# Changing a nanobody against a Flavobacterium lipocalin-like protein

The target is a lipocalin-like domain-containing protein from Flavobacterium.

Target sequence: MKKIFGLLLTLACLAGCSSDDNAKKDAVSLDQLAKRWYYKATKIGNSSSDYVHQPCGKDYLEFVAPNTVKELHWTDCQQDPETETGTYTVNAEINQLTTTLGTETVTYIIKKLNSKELEAETSIANAKVTFVFTSVP

Starting nanobody, numbered sequentially along its chain: QVQLVESGGGLVQAGGSLRLSCAASGIVSSIKVMGWYRQAPGKERELVAGILIGSGLTYYADSVKGRFTISRDNAKNTVYLQMNSLKPEDTAVYYCAAITRYTNEFSYWGQGTQVTVSS

Here is the predicted structure of the unmutated complex.
Amino acid sequence: MKKIFGLLLTLACLAGCSSDDNAKKDAVSLDQLAKRWYYKATKIGNSSSDYVHQPCGKDYLEFVAPNTVKELHWTDCQQDPETETGTYTVNAEINQLTTTLGTETVTYIIKKLNSKELEAETSIANAKVTFVFTSVP
Amino acid sequence: QVQLVESGGGLVQAGGSLRLSCAASGIVSSIKVMGWYRQAPGKERELVAGILIGSGLTYYADSVKGRFTISRDNAKNTVYLQMNSLKPEDTAVYYCAAITRYTNEFSYWGQGTQVTVSS
């Protein structure tokens, strides 16, 4: 049984994002995080790859306060989507998000969070990888 | 469980080319990243190149950018390292690695294949 963040992939940055970037550490609000986030892209350095969804539905993470995270993933449209429920924590002082889904625990630094966009960075195999999500269906 | 088998190493003159292959078997659906690392005598093992399996994004050590290309054959669960414009300092044992978790900790390693670049 696979899935989870392993299929994280593709994004284009949504235009119309907040104008407040260039970030200094912004405090992470649970209200902004606690919603459904559709996968949009993966970035490494200057390279980006848009996330490709199945035609039958979009893959997403959903954060439900105070500590529940859900992931939905379509492998193909002939089967029900795979779902997994886990937990998360936030350390707002350092913009850190930690998720546990199944046996996998991942710690991210939140690089951007507003009403429409979430960018979360983690280190994988000697690369800094940023996963980009949108709350817009 | 994942097993990795490298091939394609050998002796080549400076300026030449060589192509390494890494075949993955076992529970390959759990692999999130595959990559190449190398270790020269007396040196620490270092990253050469990696590829994210889902997105296809690639990344490289600065010392090999523009000369080496990592690629993947999805149908065969095989990753390649095309090495062009080889230099004597590329001489090393090259290891394939795979990671099944989103961490810097590598889960699986191949046995290594020797690449020797003569001047």

All structures and binding effects described here are computed predictions, and none is measured.

## Step 1: Y102F

Binder Y102, in CDR3, rests against target I124 and F131, and its backbone hydrogen-bonds to E104. Is Y102F an improvement or a regression over the starting design?

Neither; it is predicted to perform on par. F102 keeps these contacts and also leans on target E104, so the hydroxyl appears dispensable. The starting design remains the running best.

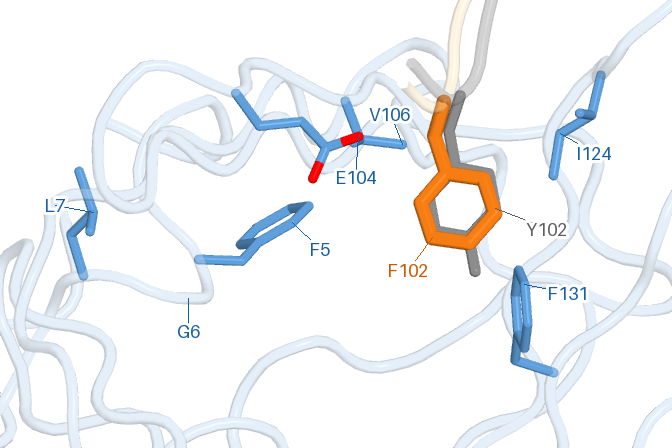
Y102F near target E104, I124 and F131, with the old side chain gray, the new one orange and target residues blue. Throughout, dashed lines are the polar contacts of just the one model drawn; the discussion ignores those that don't recur across predictions.

## Step 2: S55D

In CDR2, the backbone of binder S55 hydrogen-bonds to target S49. In which direction does S55D shift affinity?

Downward; predicted affinity drops sharply, and the binder cannot be placed reliably. Aspartate's extra bulk or charge may fit poorly beside this target strand. S55 stays.

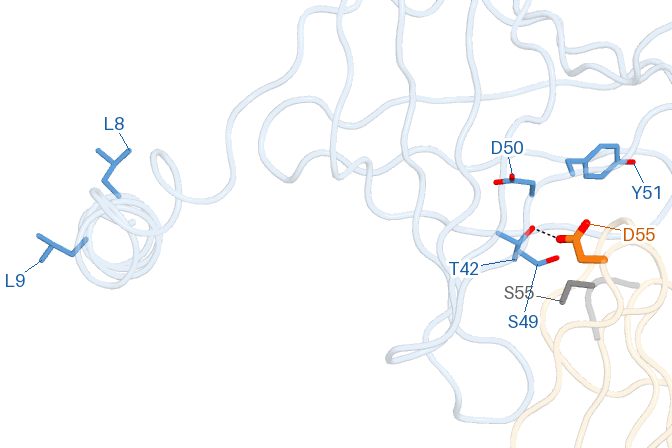
S55D near target T42, S49 and D50.

## Step 3: S55G

S55G removes the side chain from the same binder serine, beside target S49. Does it weaken or strengthen the association?

It weakens the predicted association greatly, again leaving no dependable pose. Glycine could make the same backbone bond, so that contact does not explain the loss. Added loop flexibility might. The change is dropped.

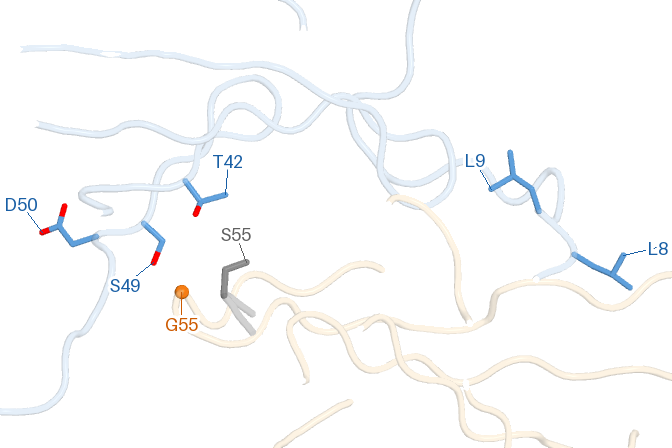
S55G near target T42, S49 and D50.

## Step 4: Y102N

Y102N puts a small amide in place of the binder ring that lies on target I124 and F131. How well does this variant bind?

Probably far less well than before. The pose shifts, N102 only grazes target T103, and binder V33 leaves target A125. Since phenylalanine is tolerated, this nonpolar patch seems to need the ring's broad surface. Y102 stays.

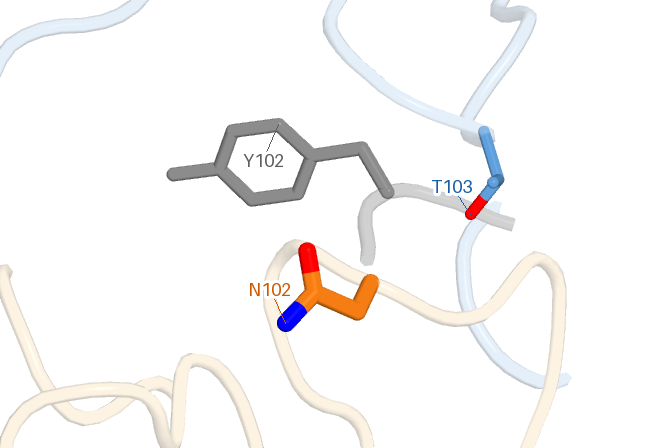
Y102N near target T103, with the old binder overlaid on the variant's pose.

## Step 5: I99V

Binder I99, in CDR3, makes only glancing contact with target A125. Does I99V strengthen the binder's hold?

Yes, it strengthens predicted binding. V99 sits against target I124 and A125, binder K32 and V33 reach target I124, and binder S55 meets target T42. Losing a carbon may let the surfaces settle closer together. This variant becomes the running best.

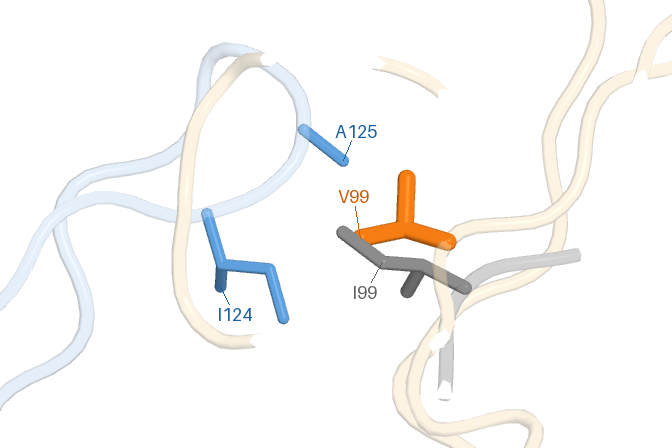
I99V beside target I124 and A125.

## Step 6: Y59Q

Binder Y59, in CDR2, lies against target I44 and A127 and hydrogen-bonds to the backbone of A125. Does Y59Q improve, impair or maintain binding?

It likely impairs binding severely, and no trustworthy pose emerges. Glutamine can form hydrogen bonds but probably cannot replace the ring's nonpolar packing. Y59 stays.

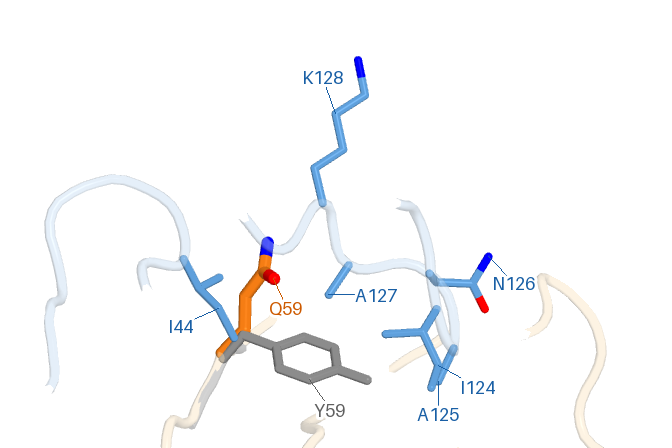
Y59Q overlaid on the earlier pose, near target I44, A125 and A127.

## Step 7: K32R + L52F + G54R

Binder K32, in CDR1, forms a salt bridge with target E104 and touches I124. In CDR2, L52 contacts target I44 and V129, while binder G54 has no lasting partner. Is K32R + L52F + G54R an improvement or a regression over the running best?

A predicted improvement, with a shifted pose. R54 lies on target Y51, forms a salt bridge with D59, and hydrogen-bonds to H73 and the backbones of V52 and W74. Binder F52 covers target T42, I124, V129 and F131, whereas binder R32 only brushes target I124 and F131.

Arginine's reach into a new polar region and phenylalanine's wider nonpolar face may both help, but no change is tested alone. All three are carried forward.

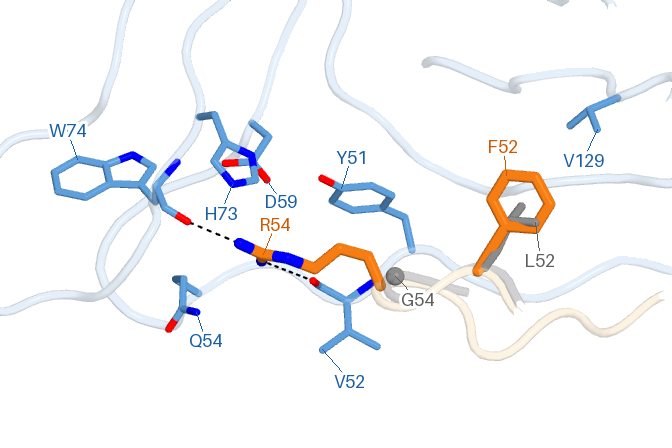
G54R and L52F near target Y51, V52, D59, W74 and V129, with the old binder overlaid on the variant's pose.

## Step 8: R32N + Y59K + F106S

Binder R32 skims target I124 and F131, binder Y59 contacts target I44, A125 and A127, and F106 in CDR3 rests on target A125. Which way does R32N + Y59K + F106S move affinity?

Downward; affinity likely falls steeply, and the binder's placement is uncertain. Removing two rings around target A125 is a plausible cause, though the effects cannot be separated. None is kept.

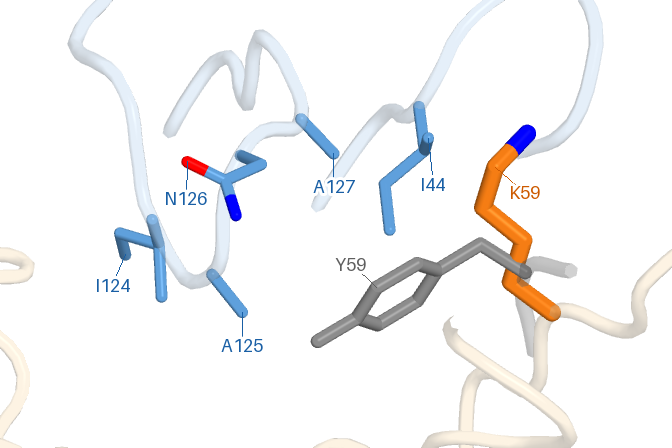
Y59K near target I44, A125 and A127.

## Step 9: R32N + N104D

Binder R32 lightly touches target I124 and F131. N104, in CDR3, contacts target V106 and I124 and hydrogen-bonds to T122 and the backbones of S123 and A125. Does R32N + N104D weaken or strengthen the association?

It weakens the modelled association greatly. N32 has no stable contact, and D104 merely grazes target S123 through A125, without the hydrogen bonds. Aspartate lacks asparagine's side-chain donor and is costly to bury, but losing R32 may matter too. Both changes are dropped.

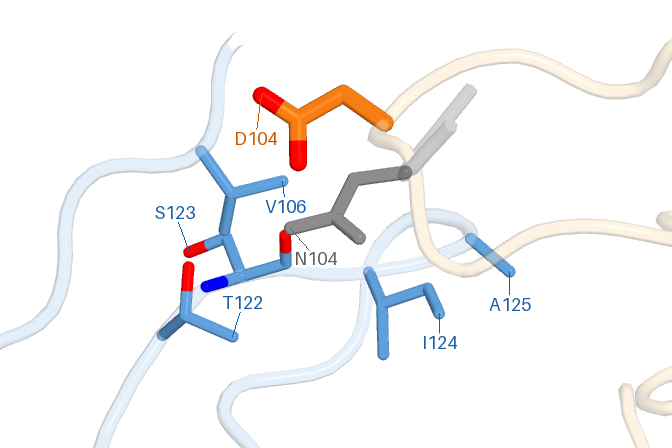
N104D near target V106, T122, S123 and A125.

## Step 10: V99L

Binder V99 sits against target A125. After V99L lengthens this side chain, how well does the nanobody bind?

Probably about as well as before. L99 just reaches target I124. Binder S29 gains a hydrogen bond to target E82, while binder Y59 loses its bond to target A125. These and other exchanges may cancel out. The running best keeps V99.

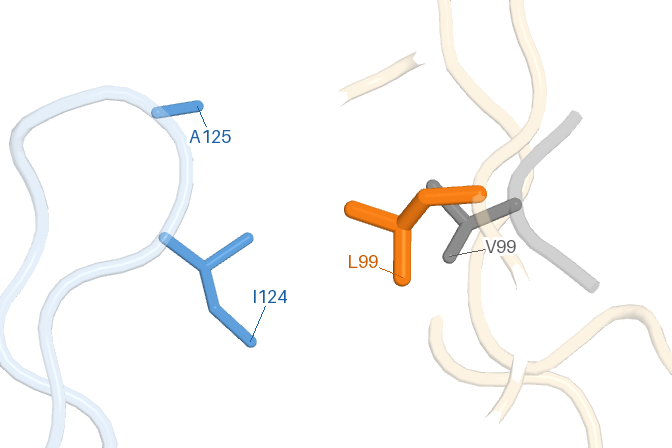
V99L beside target I124 and A125.

## Step 11: S29A + L57R + R101N

Binder S29, in CDR1, touches target T75. L57, in CDR2, spans target T42 through I44 and S47 through S49. R101, in CDR3, contacts target H73 and forms a salt bridge with E82. Does S29A + L57R + R101N strengthen the hold?

No, predicted binding gets far weaker, and the pose is different. A29 loses steady contact, R57 hydrogen-bonds to target Y39 and Y108, and binder N101 bonds to the backbone of target T103. Losing both the leucine packing and the salt bridge may undo the earlier arrangement. The set is discarded.

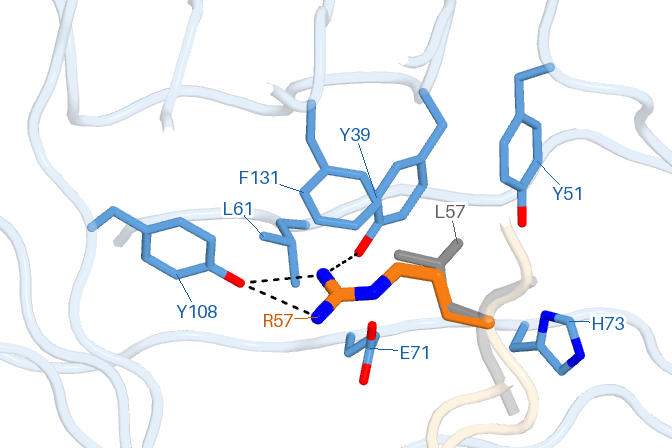
L57R near target Y39 and Y108, with the old binder overlaid on the variant's pose.

## Step 12: F52L + Y59R

Binder F52 covers target T42, I124, V129 and F131, and binder Y59 lies on target I44, A125 and A127. Does F52L + Y59R improve, impair or maintain binding?

It likely impairs binding heavily. L52 reaches only target T42 and I44, and binder R59 keeps only target A127, losing the bond to the A125 backbone. Reduced nonpolar coverage is a likely reason, with each change's share unknown. Both rings stay.

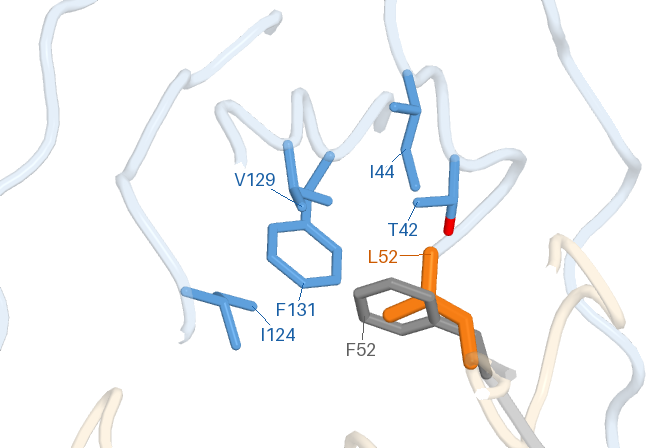
F52L among target T42, I44, I124, V129 and F131.

## Step 13: V33E + F52Y + R101K

Binder V33, in CDR1, touches target A125. Binder F52 faces the nonpolar patch around target V129, and binder R101 pairs with target E82. Is V33E + F52Y + R101K an improvement or a regression?

A large predicted regression, with no reliable pose to inspect. A new charge and a hydroxyl may be unwelcome against nonpolar surfaces, although the lysine could also contribute. The running best is unchanged.

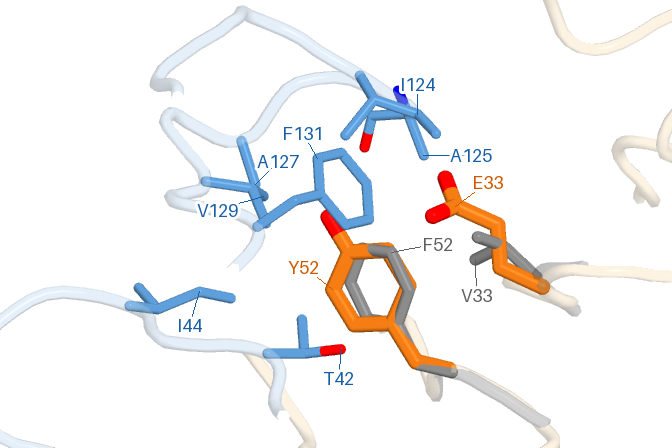
F52Y and V33E overlaid on the earlier pose, near target I124, A125, V129 and F131.

## Step 14: S29R + R54K

Binder S29 rests on target T75, while binder R54 engages target Y51, V52, D59, H73 and W74. In which direction does S29R + R54K shift affinity?

Neither; affinity is likely about unchanged. R29 adds a backbone hydrogen bond to target T75 and a salt bridge with E82. Binder K54 keeps the arginine's partners except H73, suggesting that either long, positive side chain can serve, though a gain could be masking a loss. Neither change is kept.

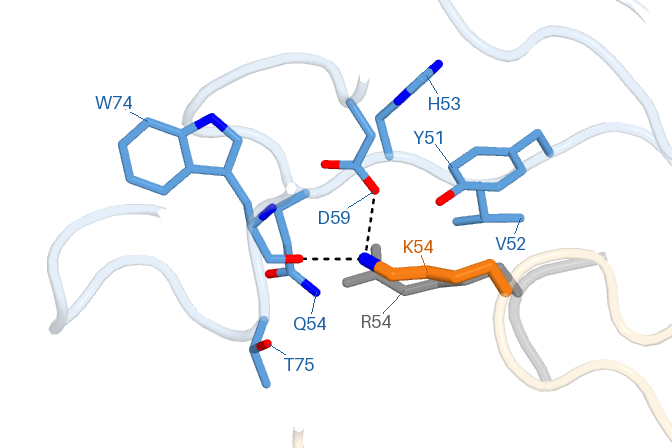
R54K near target Y51, V52, D59 and W74.

## Step 15: R32I

Binder R32 has only faint contact with target I124 and F131. Does R32I weaken or strengthen the association?

It weakens the predicted association. I32 grazes target I124. Elsewhere, binder R101 loses its salt bridge with target E82, and binder R54 and N104 lose hydrogen bonds to target H73 and S123, respectively. Arginine may help position its neighbours despite touching little itself. R32 stays.

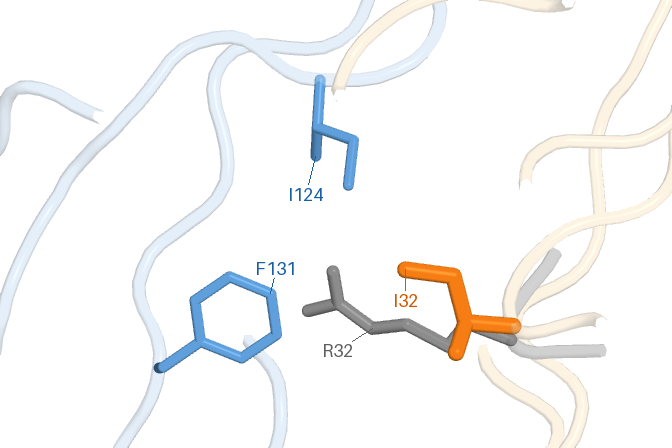
R32I near target I124 and F131.

## Step 16: S30R + V99L

Binder S30, in CDR1, has no consistent target contact, and binder V99 touches target A125. After S30R + V99L, how well does the nanobody bind?

Probably better than before. R30 forms a salt bridge with target E82, and binder L99 rests on target A125. Binder R32 gains a salt bridge with target E71, and framework Y37 a hydrogen bond to target N126, though some other contacts lapse.

Because V99L alone makes little difference, S30R probably drives the gain, perhaps with help from the leucine. Its positive charge should suit this acidic region. Both changes enter the running best.

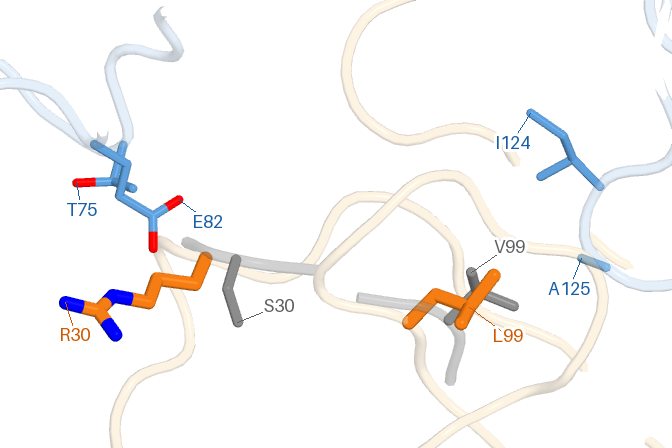
V99L and S30R with target T75, E82, I124 and A125.

## Step 17: N104S

Binder N104 now touches target S123 and hydrogen-bonds to the backbones of A125 and N126. Does N104S strengthen the hold?

No, predicted binding stays roughly where it is. S104 retains only the backbone-to-backbone bond with target A125, which suggests that this bond matters more than the amide's contacts. N104 stays.

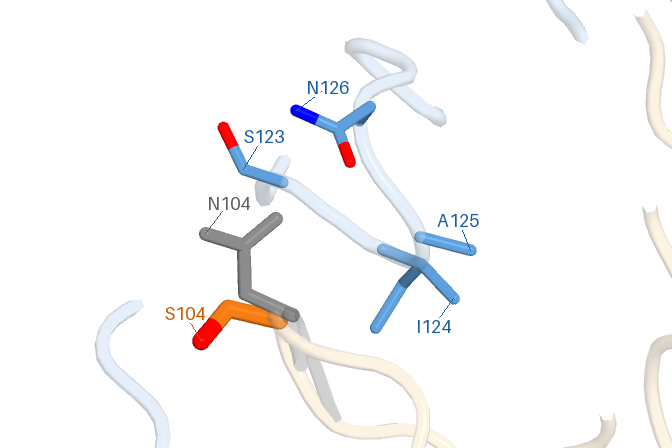
N104S beside target S123, I124, A125 and N126.

## The overall best design

The best design comes from step 16 and carries S30R + K32R + L52F + G54R + I99L relative to the start. It is predicted to bind far better than the starting nanobody, and its interface is modelled with confidence.

Final sequence: QVQLVESGGGLVQAGGSLRLSCAASGIVSRIRVMGWYRQAPGKERELVAGIFIRSGLTYYADSVKGRFTISRDNAKNTVYLQMNSLKPEDTAVYYCAALTRYTNEFSYWGQGTQVTVSS

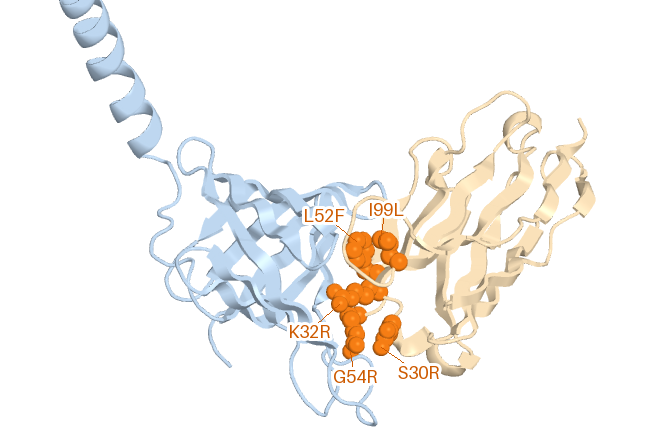
The final complex, with the target pale blue, the binder pale orange and side chains that differ from the start as orange spheres.

## What this target wants from a binder

The predictions favor aromatic rings at binder positions 52, 59 and 102, covering target I44, I124, A125, A127, V129 and F131. Either tyrosine or phenylalanine serves at 102. Binder L57 and S55 lie along the target strands bearing T42 and S49, and serine is preferred at 55 over aspartate or glycine.

The target loop at A125 and N126 is surrounded by binder Y37, L47, F106 and an aliphatic residue at 99, valine or leucine. Binder positions 103 and 104 hold it through backbone hydrogen bonds, with neutral asparagine or serine accepted at 104.

Beyond this core, the predictions favor long, positive side chains. Binder R30, R32 and R101 face the acidic group of target E71, E82 and E84, and binder R54 reaches target Y51, V52 and W74. An added salt bridge does not guarantee a gain, as S29R + R54K shows.

The predictions argue against replacing binder Y59 or Y102 with an amide, or R32 with isoleucine. New charges at binder positions 33, 57, 59 and 104 also look unfavorable, though that evidence comes only from combined changes.